The target was a DinB-like domain-containing protein from Gemmatimonadota, possibly a single domain of it.

Target sequence: MADPVTEFEQYRQELLELLADRDPLEVLAHTPRNIEERLKGIDESILAKRPGEAAWSVKEILGHLGDSEWVYGYRMRTMLSHDAPEIAGYDQDVMVAGMAHNDRPLSMLLEELRRLRGLNLDLYLRTQGPAWERHGRHSERGAESVGLSIELLAGHDLRHRDQIERTLAAVGA

Starting minibinder sequence: SEKRRRLNRLFSAAYRVMYRIGRPGLDKNPEYIEKAREIYSELVEFYEAGDASELDRLELEILINAYSEFLERVRRAQ

Computed backbone of the complex, before any changes:
Amino acid sequence: MADPVTEFEQYRQELLELLADRDPLEVLAHTPRNIEERLKGIDESILAKRPGEAAWSVKEILGHLGDSEWVYGYRMRTMLSHDAPEIAGYDQDVMVAGMAHNDRPLSMLLEELRRLRGLNLDLYLRTQGPAWERHGRHSERGAESVGLSIELLAGHDLRHRDQIERTLAAVGA
Amino acid sequence: SEKRRRLNRLFSAAYRVMYRIGRPGLDKNPEYIEKAREIYSELVEFYEAGDASELDRLELEILINAYSEFLERVRRAQ
């Protein structure tokens, strides 16, 4: 059985490799526009198709990005206000299932992501100097600073944008 | 459109520069401070033109506020 700490470090490395030398806030700001443009003109019935039983549809991937924005928005605010707070994990599959994103209009999913991302970018743009080094503690993942979390979120965006492309291809879009 | 492309390039530069200034190292660099002044001026020009969409106006406001706060800190430190 793989060591949980090692698995999270490998995941973090993969996200940072996707980010490469890109500036994280630039990536984060571009993602809602990129997705909106990519999905323009595609029938919502196609966007709701899951390419397999255990796979998310494009609408579910988009909804997950919104779910993430709520979670990471809270995490960042907590790290910026509390001294080394404990950071709770969440089960993204359970959340996507519970939120039933396929039943929501595409326009509402896009609007949610765009507005939440904007509010969080406002926070990040106003975060300066030592505040970037503030961190939280996760029992299974170890310490993670605000700065690292922002880089990881940008890599996470890029990973899901790639996933959207693969899902569109698989469902015949 | 050319105006849309100019705004997109401005947004891209604005996020990039503020990220670098916000992380340790460049917030006191004169070249980056001057870049921030130029970006702030351009953001204000687009905002005051009065023809931005609601979403572009909100994004301009977010960036203008960030740049204004940074430049005020620069002024106070002088």

All structures and outcomes here were computed, so designs were judged by their predicted interfaces and not by measured affinities.

## Trial 1

Phe11→Asn + Tyr19→Phe, in the binder's first helix, was predicted to diminish binding greatly relative to the starting design, which remained the reference. Position 11 only grazed target Arg33 with either side chain. Phe19 kept the tyrosine's contacts with target Pro24, Leu25 and Trp132 and added Asp23. Elsewhere, binder Arg23 lost contact with target Trp132, and binder Leu63 with target Leu125. Neither edit alone could be held responsible.

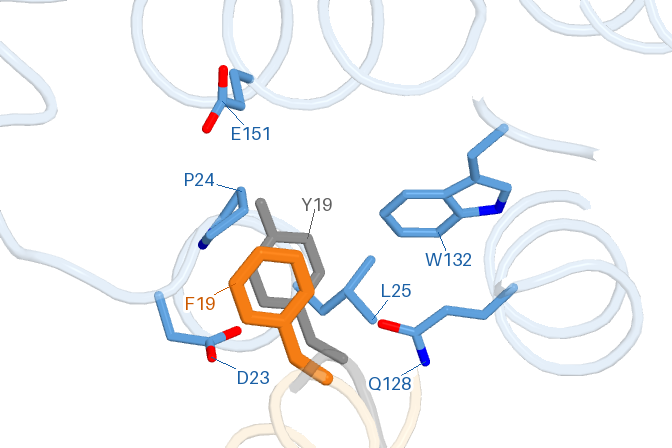
Tyr19→Phe near target Pro24, Leu25 and Trp132, with the old side chain gray, the new one orange and target residues blue. In every panel, a dashed line is a polar contact in that particular model; the discussion ignores those that don't recur across predictions.

## Trial 2

Leu58→Phe + Arg73→Lys, both in the third helix, was superior by the score and became the reference. Leu58 had made no lasting contact, whereas Phe58 lay against target Arg115, Gly118 and Leu119. Glycine's lack of a side chain leaves room on a helix surface for a flat ring. Lys73 gave up the arginine's hydrogen bond to target Gln128 and only brushed that residue, making Phe58 the likelier, though unisolated, source of the gain.

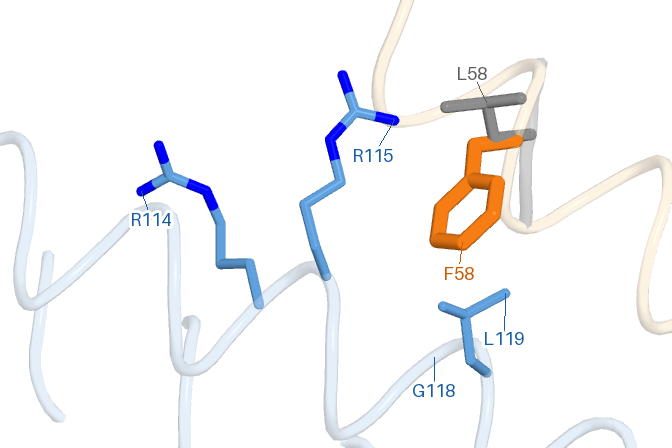
Leu58→Phe beside target Arg115, Gly118 and Leu119.

## Trial 3

With Ser12→His + Ile62→Lys, predicted affinity decreased, and the pair was dropped. His12 kept a hydrogen bond to target Glu26 but lost the serine's close packing. Ile62 had rested on target Gly118 and Asp122; Lys62 hydrogen-bonded to the Gly118 backbone and formed a salt bridge with Asp122. The salt bridge from binder Arg16 to target Glu26 disappeared. The new polar contacts may not have repaid the cost of removing water from a charged side chain.

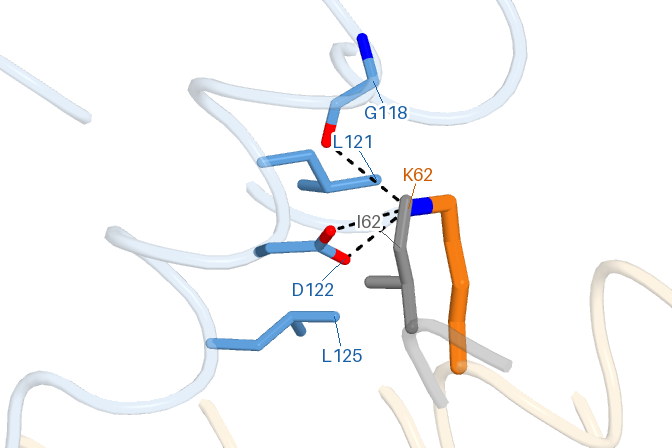
Ile62→Lys beside target Gly118 and Asp122.

## Trial 4

Leu55→Glu + Ile62→Phe was far inferior to the reference by the score and was discarded. Leu55 had lain against target Arg114 and Arg115. Glu55 formed a salt bridge with Arg114, but lost Arg115 and approached the like charge of target Glu111. Phe62 extended the isoleucine's contacts to target Leu121 and Leu125, while binder Phe58 lost Arg115 and binder Ala66 lost Leu125. Charge repulsion and crowding by the larger ring were both plausible causes.

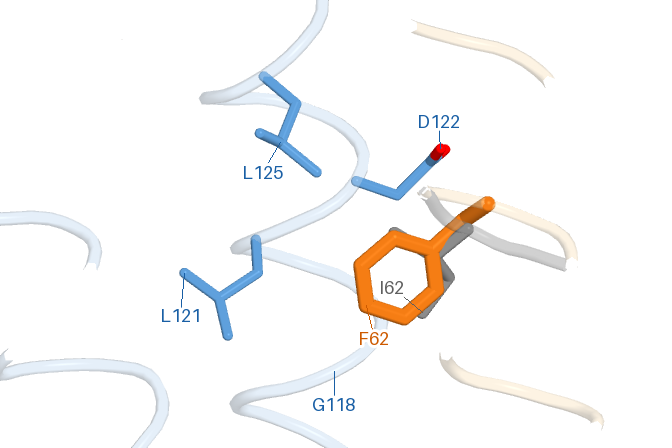
Ile62→Phe among target Gly118, Leu121, Asp122 and Leu125.

## Trial 5

Gly22→Asn + Phe58→Thr sharply decreased predicted affinity, leaving the reference unchanged. At the end of the binder's first helix, the Gly22 backbone had hydrogen-bonded to target Trp132 and to the backbone of target Gly129. Asn22 kept the Gly129 bond and added one to the target's Thr127 backbone, but met Trp132 through packing alone. Thr58 lost the ring's contacts with target Arg115, Gly118 and Leu119, probably because it was too short.

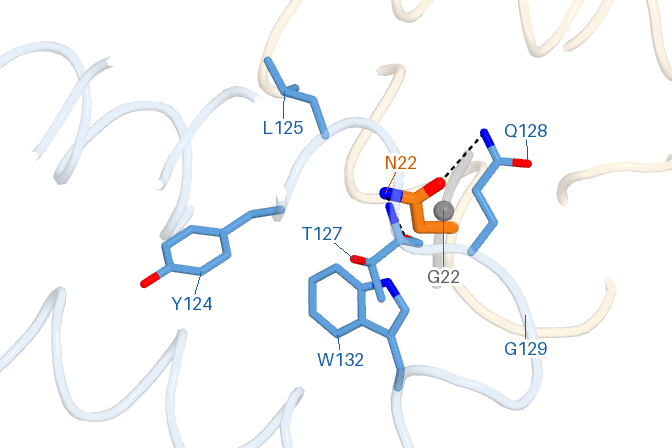
Gly22→Asn near target Thr127, Gly129 and Trp132.

## Trial 6

Leu63→Ala + Glu69→Asp, in the third helix, was predicted to diminish binding and was not retained. Leu63 had pressed against target Leu125, which the alanine scarcely reached. Asp69 preserved the glutamate's salt bridge with target Arg126. Lost hydrophobic packing was the more evident explanation, although aspartate also favors a helix less than glutamate does.

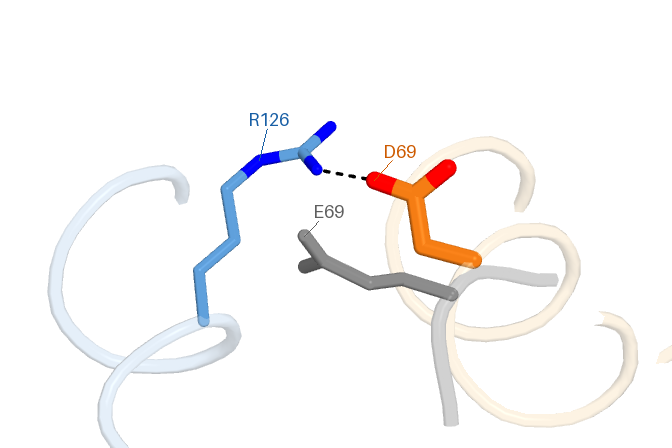
Glu69→Asp opposite target Arg126.

## Trial 7

Arg4→Glu + Gly22→Ala proved inferior by the score, so the reference stood. Glu4 removed a like-charge approach to target Arg33 but formed no stable contact of its own. Ala22 kept the backbone bond to target Gly129 and, like asparagine before it, exchanged the hydrogen bond to target Trp132 for packing. Even a methyl group may have hindered the close backbone approach that glycine allowed.

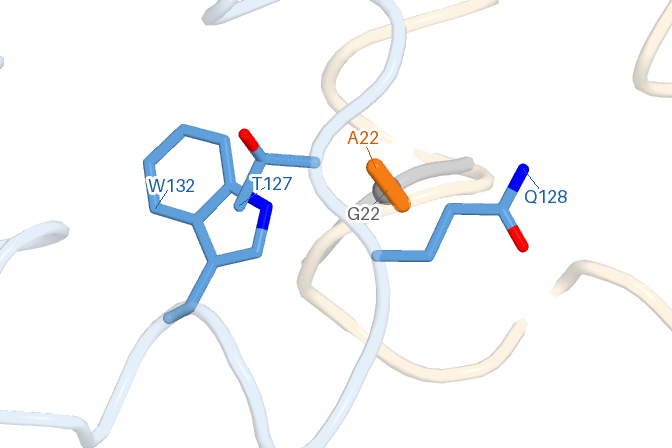
Gly22→Ala near target Thr127, Gln128 and Trp132.

## Trial 8

Predicted affinity decreased steeply with Leu55→Ile + Phe58→Leu, and neither edit was kept. Ile55 still touched target Arg114 but no longer Arg115. Leu58, the starting residue, again failed to engage the surface that phenylalanine had covered. Both positions thus withdrew from Arg115, suggesting that hydrophobicity without suitable reach and shape was insufficient here.

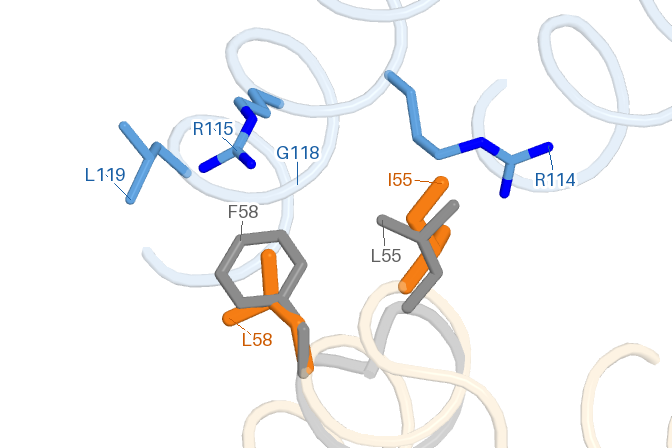
Phe58→Leu + Leu55→Ile opposite target Arg114, Arg115, Gly118 and Leu119.

## Trial 9

Arg23→Trp + Phe58→Tyr was far inferior by the score and was set aside. In the reference, Arg23, in the loop after the binder's first helix, had contacted target Trp132 and Gly147, and Phe58 had covered target Arg115, Gly118 and Leu119. The variant could not be placed reliably on the target, so its contacts offered no explanation. A bulky indole in the loop or a hydroxyl on the ring could each have been hard to accommodate.

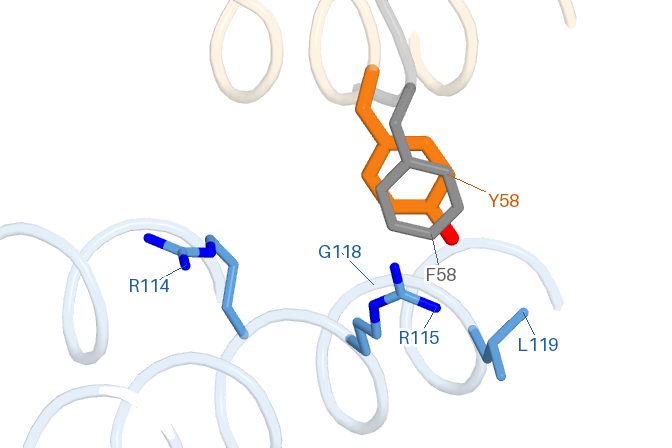
Phe58→Tyr with target Arg114, Arg115, Gly118 and Leu119.

## Trial 10

Leu63→Arg + Glu69→Pro was predicted to diminish binding severely and was not carried forward. Arg63 abandoned the leucine's contact with target Leu125 and only skimmed target Ala29. Pro69 lost the salt bridge to target Arg126, and proline, lacking an amide hydrogen, tends to distort a helix. The backbone bond between binder Gly22 and target Gly129 also vanished, as did the contact of binder Phe58 with target Gly118, suggesting a wider disturbance.

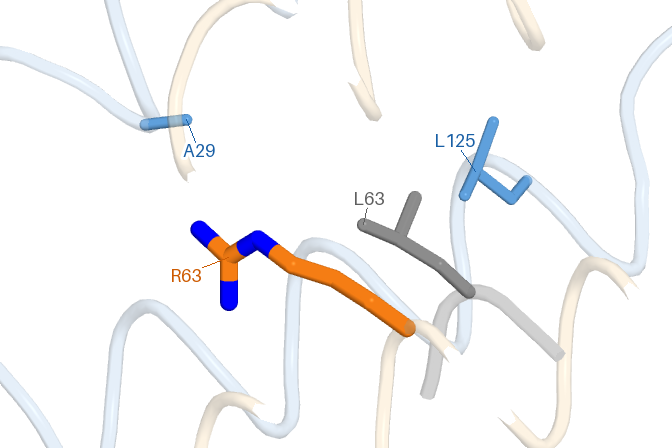
Leu63→Arg near target Ala29 and Leu125.

## Trial 11

Gly22→Met + Phe58→Ile brought a large decrease in predicted affinity, and the reference was retained. Met22 lay against target Leu125, Thr127 and Trp132 and kept the backbone bond to Gly129, but again the hydrogen bond to Trp132 was missing. Ile58 lost the ring's contacts and merely grazed target Arg114, while binder Glu54 lost its salt bridge with target Arg115. The methionine's added packing apparently did not offset these losses.

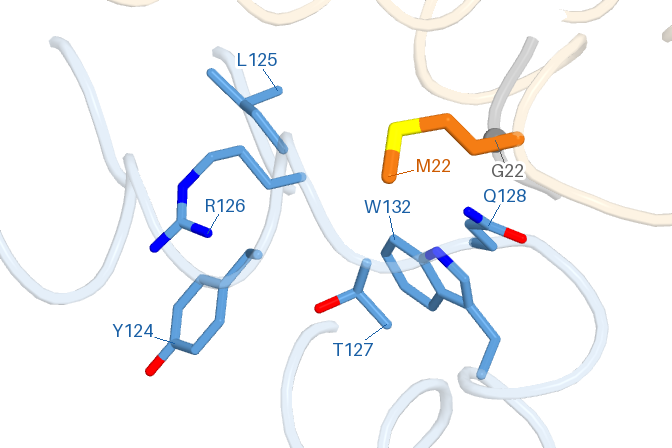
Gly22→Met near target Leu125, Thr127 and Trp132.

## Trial 12

Met18→Val + Leu55→Glu was inferior by the score and was dropped. Met18, in the first helix, had reached target Leu125, whereas the shorter valine made only glancing contact with it and with target Leu25. Glu55 gave up the leucine's packing against target Arg114 and Arg115, this time without forming a salt bridge, and binder Glu54 also lost its bridge to Arg115. Reduced nonpolar contact at both sites could account for the result.

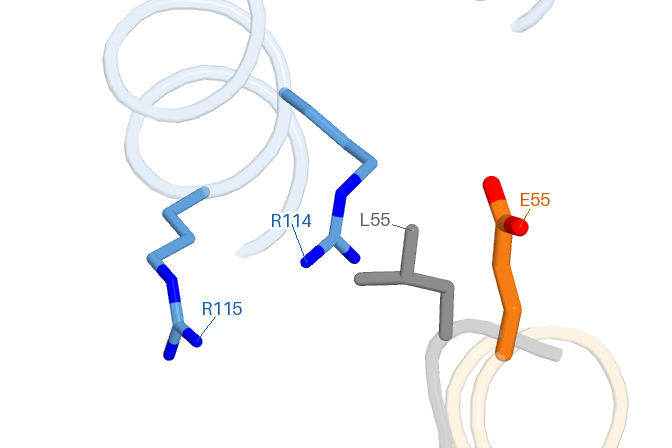
Leu55→Glu opposite target Arg114 and Arg115.

## Trial 13

For Arg23→Glu + Leu63→Asp, predicted affinity decreased greatly, and the reference stayed in place. The edits removed side chains that had contacted target Trp132 and Gly147 (Arg23) and target Leu125 (Leu63). The variant's binding geometry was too uncertain to read contacts from. In the earlier arrangement, Glu23 would have been near acidic target Glu133, and Asp63 would have presented a charge to Leu125, both probably unfavorable.

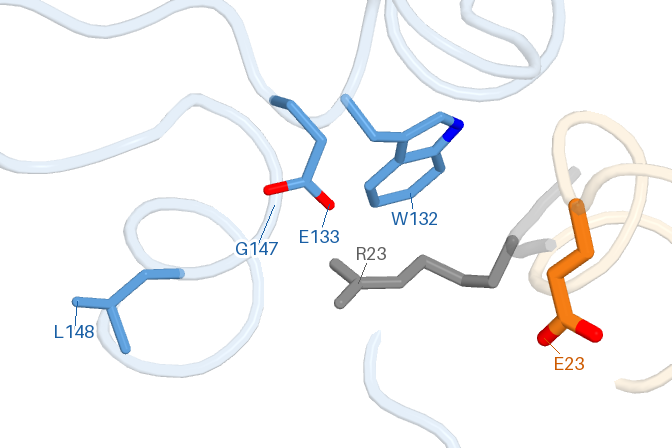
Arg23→Glu, with the variant laid onto the earlier design's pose, near target Trp132, Glu133 and Gly147.

## Trial 14

Leu55→Trp + Asn65→Gly, in the third helix, was predicted to boost binding, and this design became the reference. Trp55 kept the leucine's contacts with target Arg114 and Arg115 and extended to Glu111. A broad indole can cover the aliphatic parts of long charged side chains and interact favorably with arginine's positive charge. Position 65 made no persistent contact before or after, so the tryptophan was the more likely contributor, although it was not tested alone.

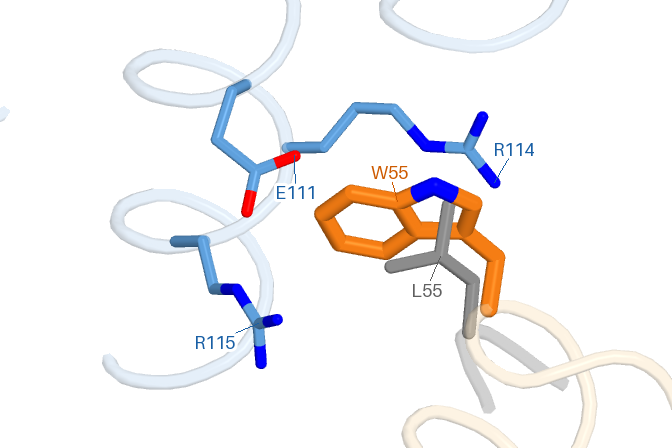
Leu55→Trp against target Glu111, Arg114 and Arg115.

## Trial 15

Glu38→Asn + Phe70→Tyr was far inferior to the new reference by the score and was discarded. Position 38, in the second helix, did not engage the target with either residue, and position 70, in the third, only brushed target Gln128 with either ring. Binder Tyr19 even gained a hydrogen bond to target Glu151. The contacts did not explain the loss, which might have arisen within the binder's own fold.

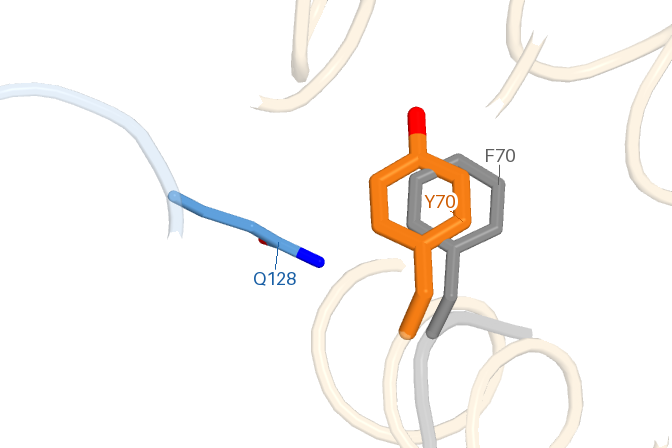
Phe70→Tyr near target Gln128.

## Trial 16

Arg23→His + Phe58→Thr was predicted to diminish binding and was not adopted. In this reference, Arg23 lay against target Trp132 and formed a salt bridge with target Glu133. The shorter, largely neutral histidine lost that bridge and only skimmed target Gly129 and Trp132. Thr58 again left the surface around target Gly118 uncovered. New contacts between binder Tyr19 and target Glu151 apparently did not compensate.

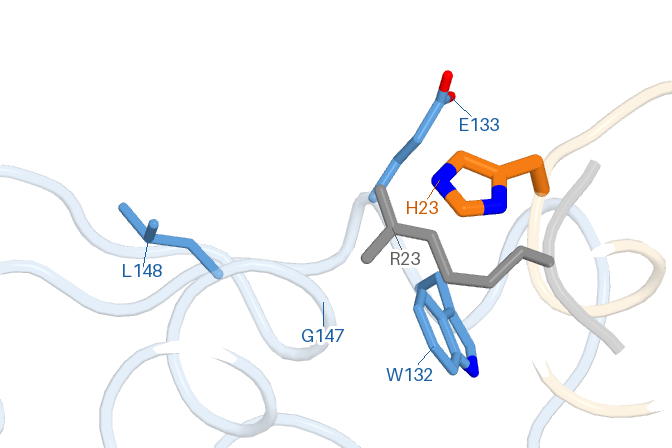
Arg23→His near target Trp132, Glu133 and Gly147.

## Final design and target preferences

The best design came from trial 14 and carried Leu55→Trp + Leu58→Phe + Asn65→Gly + Arg73→Lys. It was far superior to the starting design by the score, and its interface was predicted with confidence.

Final sequence: SEKRRRLNRLFSAAYRVMYRIGRPGLDKNPEYIEKAREIYSELVEFYEAGDASEWDRFELEILIGAYSEFLEKVRRAQ

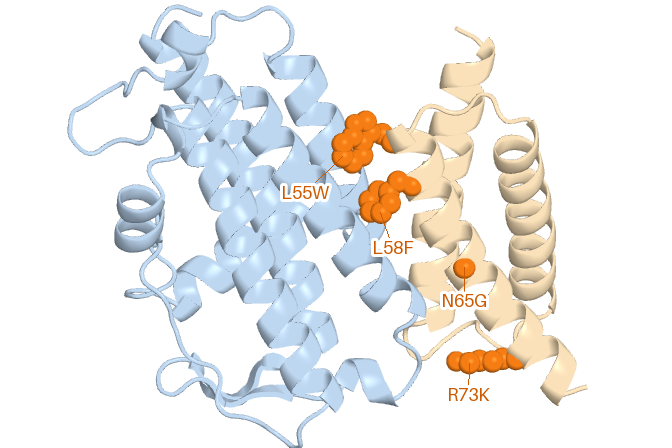
The final complex, with the target pale blue, the binder pale orange and side chains that differ from the start as orange spheres.

Because edits came in pairs, preferences at single positions remained inferences. The predictions favored large aromatic residues on the binder's third helix: Trp55 over target Glu111, Arg114 and Arg115, and Phe58 over target Arg115, Gly118 and Leu119. They also favored nonpolar cover around target Leu125, supplied by binder Tyr15, Met18, Leu63 and Ala66, with Ile62 nearby on target Gly118 and Asp122. Near target Trp132, they favored Tyr19, a glycine at position 22 for backbone hydrogen bonding, and the long, positive Arg23, which also paired with target Glu133.

Complementary charges completed the modelled interface: binder Arg16 met target Glu26, binder Glu54 met target Arg115, binder Asp56 and Glu59 met target Arg33, and binder Glu69 met target Arg126. The predictions disfavored designs with smaller residues or tyrosine at binder position 58, glutamate or isoleucine at 55, lysine or phenylalanine at 62, shortened or charged residues at 63, proline at 69, or any tested replacement of Gly22 or Arg23.